Biochemist: The target is 8-oxo-dGTP diphosphatase from Gammaproteobacteria: MKTIHAVAGILMRNSRLLVAERPKGKPYSGFWEFPGGKIEQNESGESALKRELQEELGIEVMAASHLFDHTYSYPDKIVHLEIWLVAEFSGEPKSLENQAIQWLTREEILSLPLLEGNWPVMDKLVSIF

The starting antibody Fv, numbered sequentially along each chain, is: VH: EVQLVESGPGLVKPSETLSLTCTVSRFSIDDDYWTWIRQPPGKGLEWIGGIFPGGMAYYSSWAKSRVTISVDTSKNQFSLKLSSVTAADTAVYYCARLLLGPGKKRGAFDLWGQGTLVTVSS VL: DIQMTQSPSSLSASVGDRVTITCQSIKSNPRIPLGWYQQKPGKAPKLLIYEASKLQSGVPSRFSGSGSGTDFTLTISSLQPEDFATYYCAGLYLPPYEVTFGQGTKVEIK

Predicted starting complex, target first:
Amino acid sequence: MKTIHAVAGILMRNSRLLVAERPKGKPYSGFWEFPGGKIEQNESGESALKRELQEELGIEVMAASHLFDHTYSYPDKIVHLEIWLVAEFSGEPKSLENQAIQWLTREEILSLPLLEGNWPVMDKLVSIF
Amino acid sequence: EVQLVESGPGLVKPSETLSLTCTVSRFSIDDDYWTWIRQPPGKGLEWIGGIFPGGMAYYSSWAKSRVTISVDTSKNQFSLKLSSVTAADTAVYYCARLLLGPGKKRGAFDLWGQGTLVTVSS
Amino acid sequence: DIQMTQSPSSLSASVGDRVTITCQSIKSNPRIPLGWYQQKPGKAPKLLIYEASKLQSGVPSRFSGSGSGTDFTLTISSLQPEDFATYYCAGLYLPPYEVTFGQGTKVEIK
Repeated sequence: MKTIHAVAGILMRNSRLLVAERPKGKPYSGFWEFPGGKIEQNESGESALKRELQEELGIEVMAASHLFDHTYSYPDKIVHLEIWLVAEFSGEPKSLENQAIQWLTREEILSLPLLEGNWPVMDKLVSIF
Repeated sequence: EVQLVESGPGLVKPSETLSLTCTVSRFSIDDDYWTWIRQPPGKGLEWIGGIFPGGMAYYSSWAKSRVTISVDTSKNQFSLKLSSVTAADTAVYYCARLLLGPGKKRGAFDLWGQGTLVTVSS
Repeated sequence: DIQMTQSPSSLSASVGDRVTITCQSIKSNPRIPLGWYQQKPGKAPKLLIYEASKLQSGVPSRFSGSGSGTDFTLTISSLQPEDFATYYCAGLYLPPYEVTFGQGTKVEIK
């Protein structure tokens, strides 16, 4: 059983959160998630967040703070996810990896097929904000 | 006219595998949650499981040991296999679409097949 | 598995009556999309209400839904002859994308 360490960024604008659809050809294609990715060897969570959001969205993270961690067991892997609030960023988020992205309200996100592990994250976000 | 059609044998012998296919027409099987639901004669509706087009399937607790749901996007079809059947598996089997996604009616079964009776008998 | 309990399991009513059917989940989940369905003998179920309270297009306004958390209600304000049927609630739990139906409520002519 593999353990994967990853980060997810919470970007908020006008009471909307940025979410991304997993692209075709990848595991769980068609599911939605908060943007982010794997933490590389010898990389901090904050550094991974900045790198992944630049790669995926083309933004520069200017200020971020750690909110909480969450661990979820999928059939084939365990994911340890660090949840970071992206308090400041520059640039306009755009799809750089063929993923759909959308700014959605809380109600709209509840209509999505989120990755299983992201539902507990959504629960915690609702209790904080 | 008819957007979801169940097909497969109407009679299955005990201990064998029940196998059904749902053919989707006039809609792409690209999105949404594609489900199998059954109804034993004179009884209520019972959810069996569902599958997303990317191949992720979810099952009711009783179904996990005996059921496989699969999808073939190239044929716009999804299927049900229920192994080791008994008389208790006699039911009308429905395929149905459950809506998810932005701007959709959240959690609505908006499309149903007409249903197909499968009888388990020697 | 999540359980949904409908009450009553059957009822007798006259044309023009107000009919109330309840559906209760053993687990509170504010994200549970709850639907109400009508089924006539030999036919597939038909969607009436989605997201607990939203009326499906083409469904008469005498049908309404309410509730949240664990307790949900379907109301038929003035029963019509075509409304004699079996009614089911259904909830989608997120996660793990499991669906649960109530056991059904049969509405019969008195």

Structural biologist: Every structure and binding outcome here is predicted, and none is measured.

Biochemist: Would dropping light-chain p.Pro95Asp from the panel mean missing a better binder?

Structural biologist: No, predicted binding declines. Proline rests against target Glu116 and Trp119, while aspartate keeps only Trp119, perhaps repelled by the glutamate. The pose shifts, breaking light-chain Arg31's salt bridge to target Asp123.

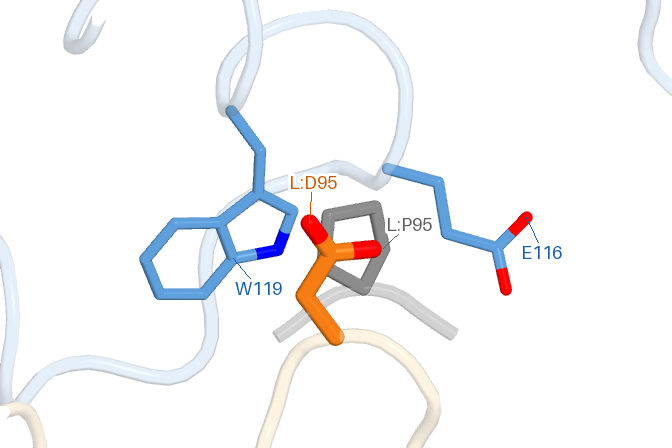
Light-chain p.Pro95Asp, with the old side chain gray, the new one orange, and target Glu116 and Trp119 blue. The close-ups each come from a single predicted structure, whose polar contacts are dashed; the discussion ignores those that don't recur across predictions.

Biochemist: Does heavy-chain p.Gly54Asn with p.Leu100Phe gain or lose affinity?

Structural biologist: It gains predicted affinity and becomes the working design. Asparagine hydrogen-bonds to the backbone of target Ser29, which glycine only grazes. The larger phenylalanine keeps leucine's contact with target Pro113 and adds Leu112. Either substitution could be responsible.

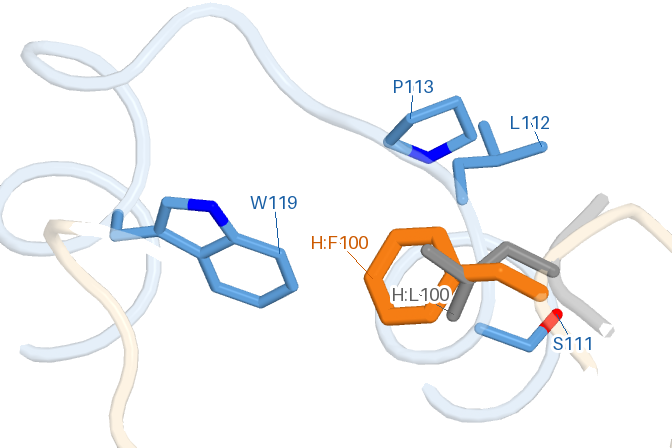
Heavy-chain p.Leu100Phe beside target Leu112 and Pro113.

Biochemist: What's the binding outcome of light-chain p.Tyr97Ser?

Structural biologist: A large predicted reduction, with no reliable pose. Tyrosine lies against target Phe31, Pro113 and Glu116, and hydrogen-bonds to Trp119 and the Leu114 backbone. Serine also has a hydroxyl, but presumably lacks the reach and surface to do either job.

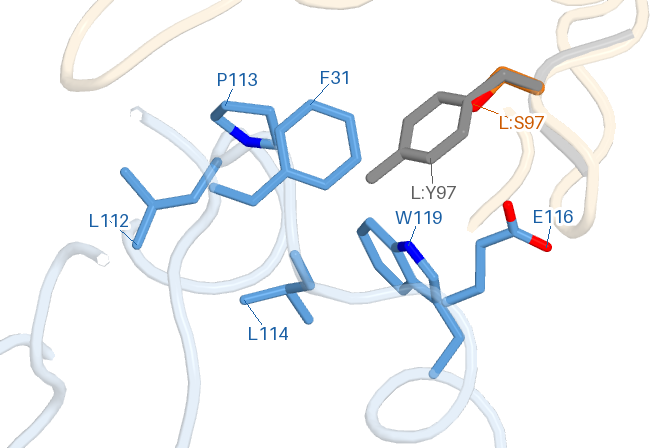
Light-chain p.Tyr97Ser overlaid on the earlier pose, with target Phe31, Leu114 and Trp119.

Biochemist: Would I miss a better binder by skipping heavy-chain p.Pro102Ile?

Structural biologist: Yes, modelled binding is far better, so it joins the working design. Proline touches only target Leu112, whereas isoleucine also reaches Leu104 and Glu108. Its branched hydrocarbon probably covers this leucine patch more fully.

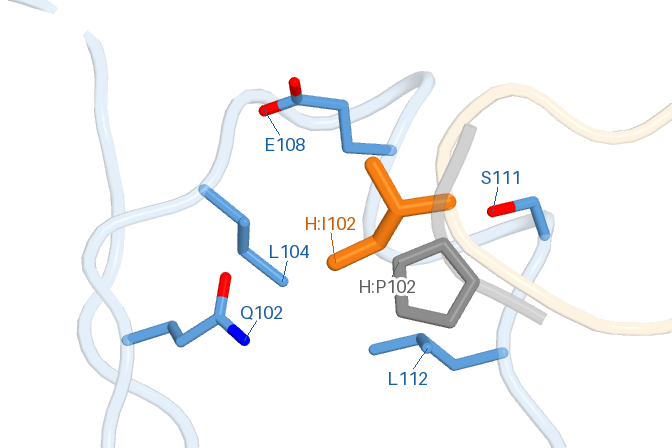
Heavy-chain p.Pro102Ile among target Leu104, Glu108 and Leu112.

Biochemist: Tell me whether combining heavy-chain p.Tyr58Ser, p.Gly103Phe and p.Arg106Ala gains or loses affinity.

Structural biologist: It loses a great deal of predicted affinity. Serine gives up tyrosine's packing and hydrogen bond with target Glu116. Alanine retains arginine's contact with target Ser111 but not Leu110, and phenylalanine finds no lasting partner. Heavy-chain Gly101 also loses its hydrogen bonds to target Ser111, so several causes are possible.

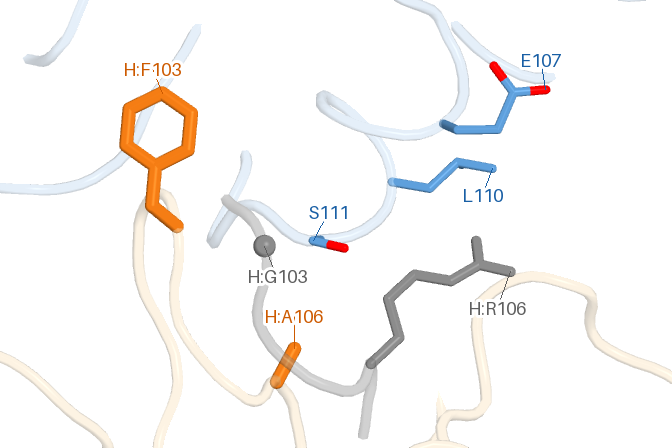
Heavy-chain p.Arg106Ala and p.Gly103Phe with target Glu107, Leu110 and Ser111.

Biochemist: What comes of light-chain p.Arg31Ser, p.Ile32Val and p.Leu94Val together?

Structural biologist: A predicted improvement, and all three are carried forward. Serine replaces arginine's salt bridge to target Asp123 with a hydrogen bond. Light-chain positions 31 and 94 still touch target Trp119, while light-chain 32 has no stable contact either way. Elsewhere, heavy-chain Arg106 gains a salt bridge to target Glu107, and light-chain Pro95 meets target Pro120. Smaller side chains may let the surfaces settle together, but no substitution is isolated.

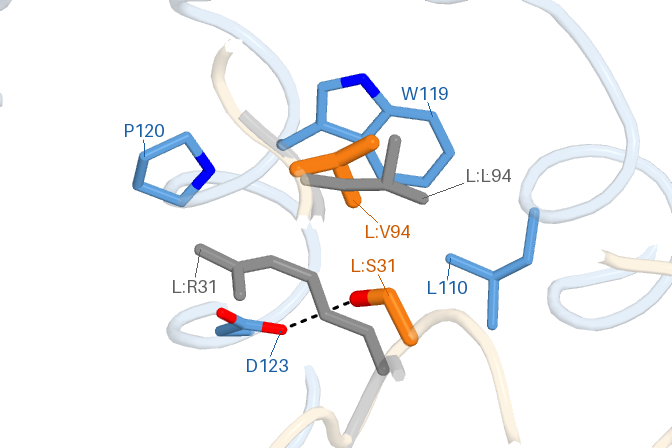
Light-chain p.Arg31Ser and p.Leu94Val near target Trp119, Pro120 and Asp123.

Biochemist: Would omitting heavy-chain p.Phe100Arg with light-chain p.Tyr97Leu cost me a better binder?

Structural biologist: No, computed binding falls sharply, and the pose is uncertain. Arginine puts a charge where phenylalanine meets the nonpolar target Leu112 and Pro113, and leucine cannot supply tyrosine's hydrogen bonds. Either could hurt.

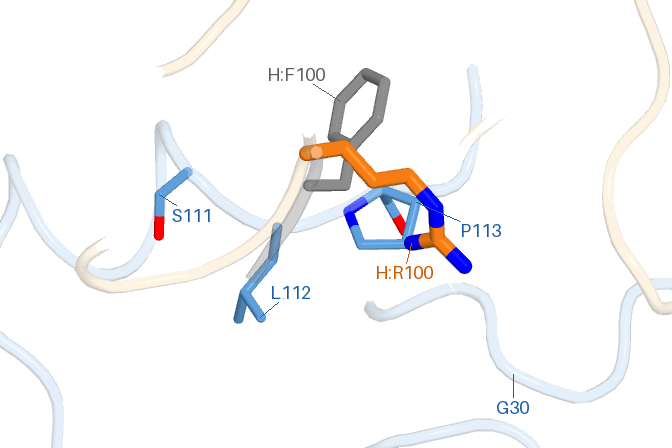
Heavy-chain p.Phe100Arg overlaid on the earlier pose, with target Leu112 and Pro113.

Biochemist: Does affinity rise or fall with heavy-chain p.Asn54Gly, p.Ile102Pro and p.Gly103Arg?

Structural biologist: It is predicted to fall steeply. Arginine forms a new salt bridge with target Glu108, but the two reversions surrender the hydrogen bond to target Ser29 and isoleucine's wider packing. That fits the earlier gain from isoleucine alone.

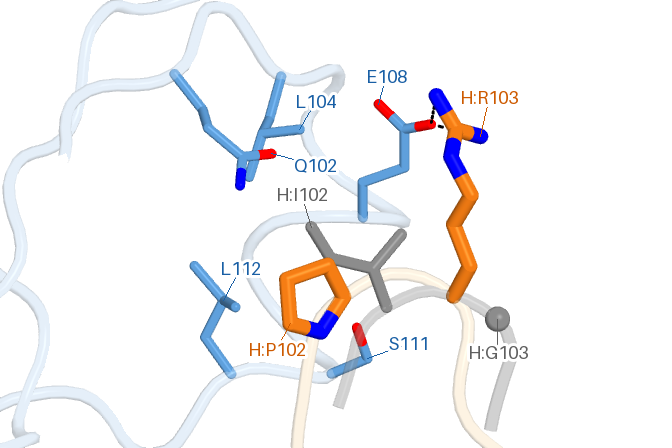
Heavy-chain p.Ile102Pro and p.Gly103Arg with target Leu104, Glu108 and Leu112.

Biochemist: What's the outcome of heavy-chain p.Gly101Tyr with light-chain p.Val94Ile?

Structural biologist: A large reduction in expected binding. Glycine's backbone hydrogen-bonds to target Ser111, which tyrosine merely brushes, suggesting that bulk prevents the close approach. Isoleucine touches target Trp119 as valine does, though this trial cannot clear it. The salt bridge to target Glu107 and hydrogen bond to Asp123 also disappear.

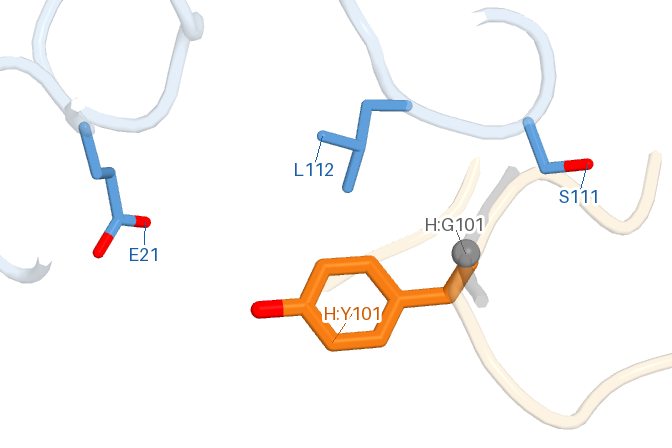
Heavy-chain p.Gly101Tyr beside target Ser111 and Leu112.

Biochemist: If I leave out light-chain p.Ser31Phe with p.Pro96Met, do I miss a better binder?

Structural biologist: No, predicted binding declines. Phenylalanine spreads across target Leu110, Trp119, Met122 and Asp123, but forfeits serine's hydrogen bond to that aspartate. Methionine, like proline, scarcely reaches the target, and contacts with target Pro120 and Glu116 are lost nearby. The added packing apparently fails to compensate.

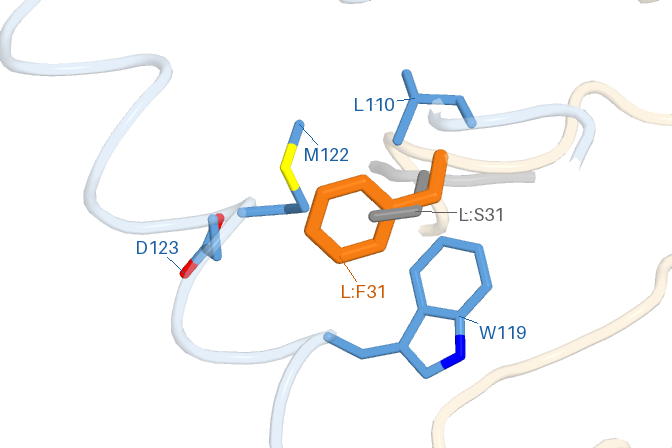
Light-chain p.Ser31Phe with target Leu110, Trp119, Met122 and Asp123.

Biochemist: Is affinity gained or lost with heavy-chain p.Asn54Glu and light-chain p.Val94Tyr?

Structural biologist: Much is lost, by prediction. Glutamate touches target Ser29 and Gly30 without asparagine's hydrogen bond. Tyrosine keeps valine's contact with target Trp119 and bonds to the Leu110 backbone, yet light-chain Ser31 loses its bond to target Asp123. A new hydrogen bond may not repay the disturbance to existing ones.

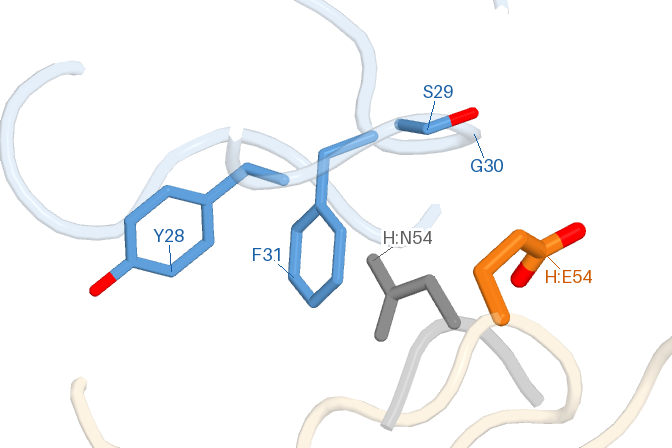
Heavy-chain p.Asn54Glu beside target Ser29 and Gly30.

Biochemist: How does binding respond to light-chain p.Pro96Arg with p.Tyr97Met?

Structural biologist: With a large predicted reduction and no dependable pose. The proline hardly engages the target, so I suspect the missing tyrosine ring and its bonds to target Leu114 and Trp119, although replacing proline could also loosen the loop.

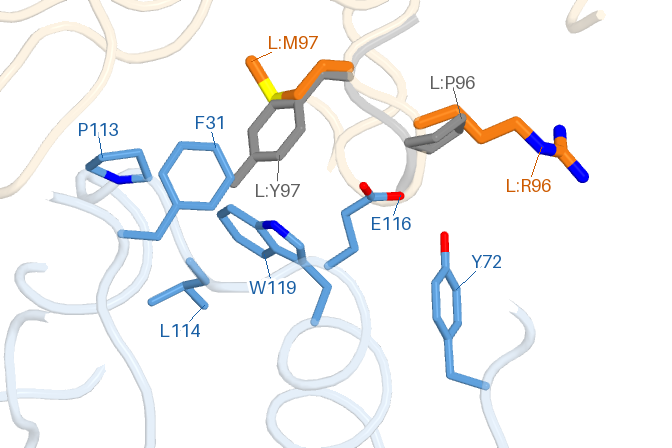
Light-chain p.Pro96Arg and p.Tyr97Met overlaid on the earlier pose, with target Tyr72, Leu114 and Trp119.

Biochemist: Would passing over heavy-chain p.Asn54Gln with p.Gly101Asp mean missing a better binder?

Structural biologist: No, modelled binding is far worse. Without a trustworthy pose, the new contacts are unknown. Glutamine may be too long to copy asparagine's bond to target Ser29, and aspartate may disrupt the backbone pairing with target Ser111.

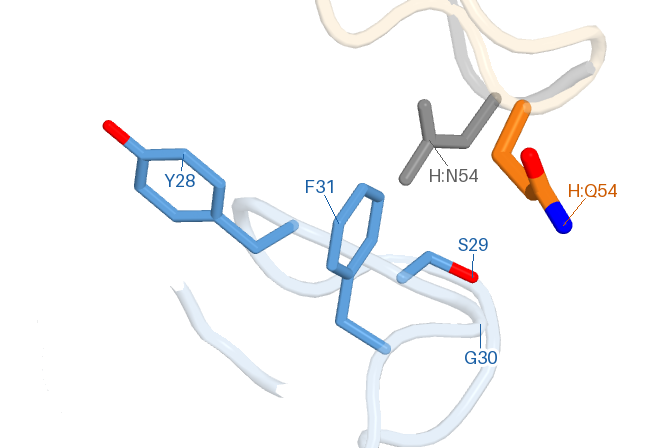
Heavy-chain p.Asn54Gln with target Tyr28, Ser29, Gly30 and Phe31.

Biochemist: Which way does affinity move with heavy-chain p.Ile102Met plus light-chain p.Pro30Gln and p.Tyr97Val?

Structural biologist: Far down in the prediction, which yields no convincing pose. Valine cannot make tyrosine's hydrogen bonds, and flexible methionine may fit target Leu104 and Leu112 less well than isoleucine. The proline only skims target Asp123, but the effects can't be separated.

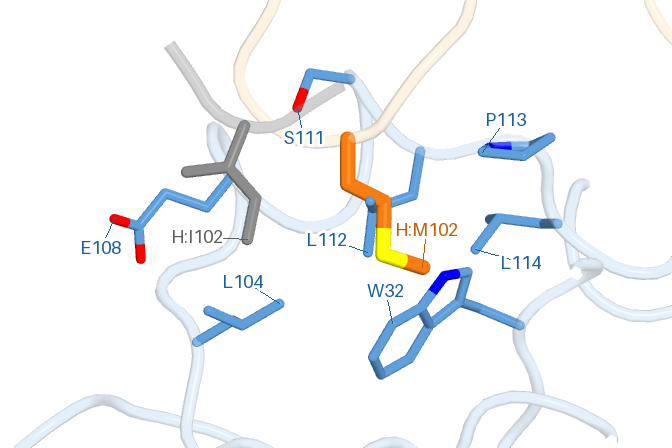
Heavy-chain p.Ile102Met overlaid on the earlier pose, with target Leu104, Glu108 and Leu112.

Biochemist: What's the binding outcome of heavy-chain p.Phe52Trp?

Structural biologist: A predicted reduction. Both side chains sit against target Phe31 and Pro113, so the contacts don't explain the difference.

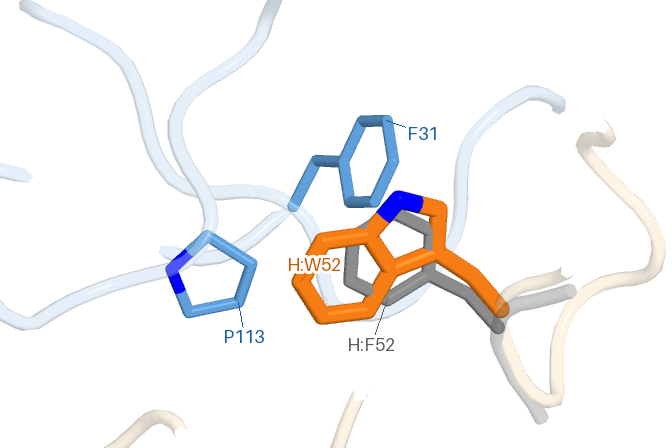
Heavy-chain p.Phe52Trp beside target Phe31 and Pro113.

Biochemist: Which design comes out best overall?

Structural biologist: The one with heavy-chain p.Gly54Asn, p.Leu100Phe and p.Pro102Ile, and light-chain p.Arg31Ser, p.Ile32Val and p.Leu94Val. Its interface is confidently modelled, and it is predicted to bind far better than the start: VH: EVQLVESGPGLVKPSETLSLTCTVSRFSIDDDYWTWIRQPPGKGLEWIGGIFPNGMAYYSSWAKSRVTISVDTSKNQFSLKLSSVTAADTAVYYCARLLFGIGKKRGAFDLWGQGTLVTVSS VL: DIQMTQSPSSLSASVGDRVTITCQSIKSNPSVPLGWYQQKPGKAPKLLIYEASKLQSGVPSRFSGSGSGTDFTLTISSLQPEDFATYYCAGLYVPPYEVTFGQGTKVEIK

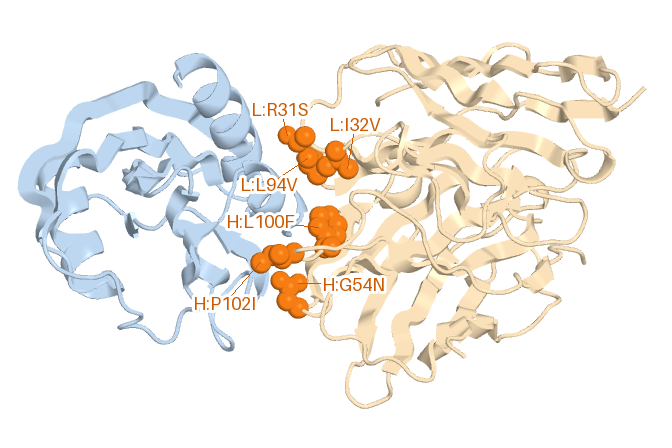
The final complex, with the target pale blue, the binder pale orange, and side chains that differ from the start as orange spheres.

Biochemist: So what does this target want from a binder?

Structural biologist: The predictions favor nonpolar packing combined with hydrogen bonds to the target's backbone. Light-chain Tyr97 supplies both, and every variant lacking it fares far worse. Heavy-chain Ile102, against target Leu104 and Leu112, gives the clearest individual gain, while heavy-chain Phe52 and Phe100 cover target Pro113.

On evidence mostly from combined substitutions, they also favor heavy-chain Asn54, Tyr58, Gly101 and Arg106 for polar links to target Ser29, Glu116, Ser111 and Glu107, respectively. Around target Trp119, they prefer the compact light-chain Ser31, Val94 and Pro95.

They argue against aspartate at light-chain 95, tryptophan at heavy-chain 52 and, less certainly, replacing heavy-chain Gly101 or putting aromatic bulk at light-chain 31 or 94.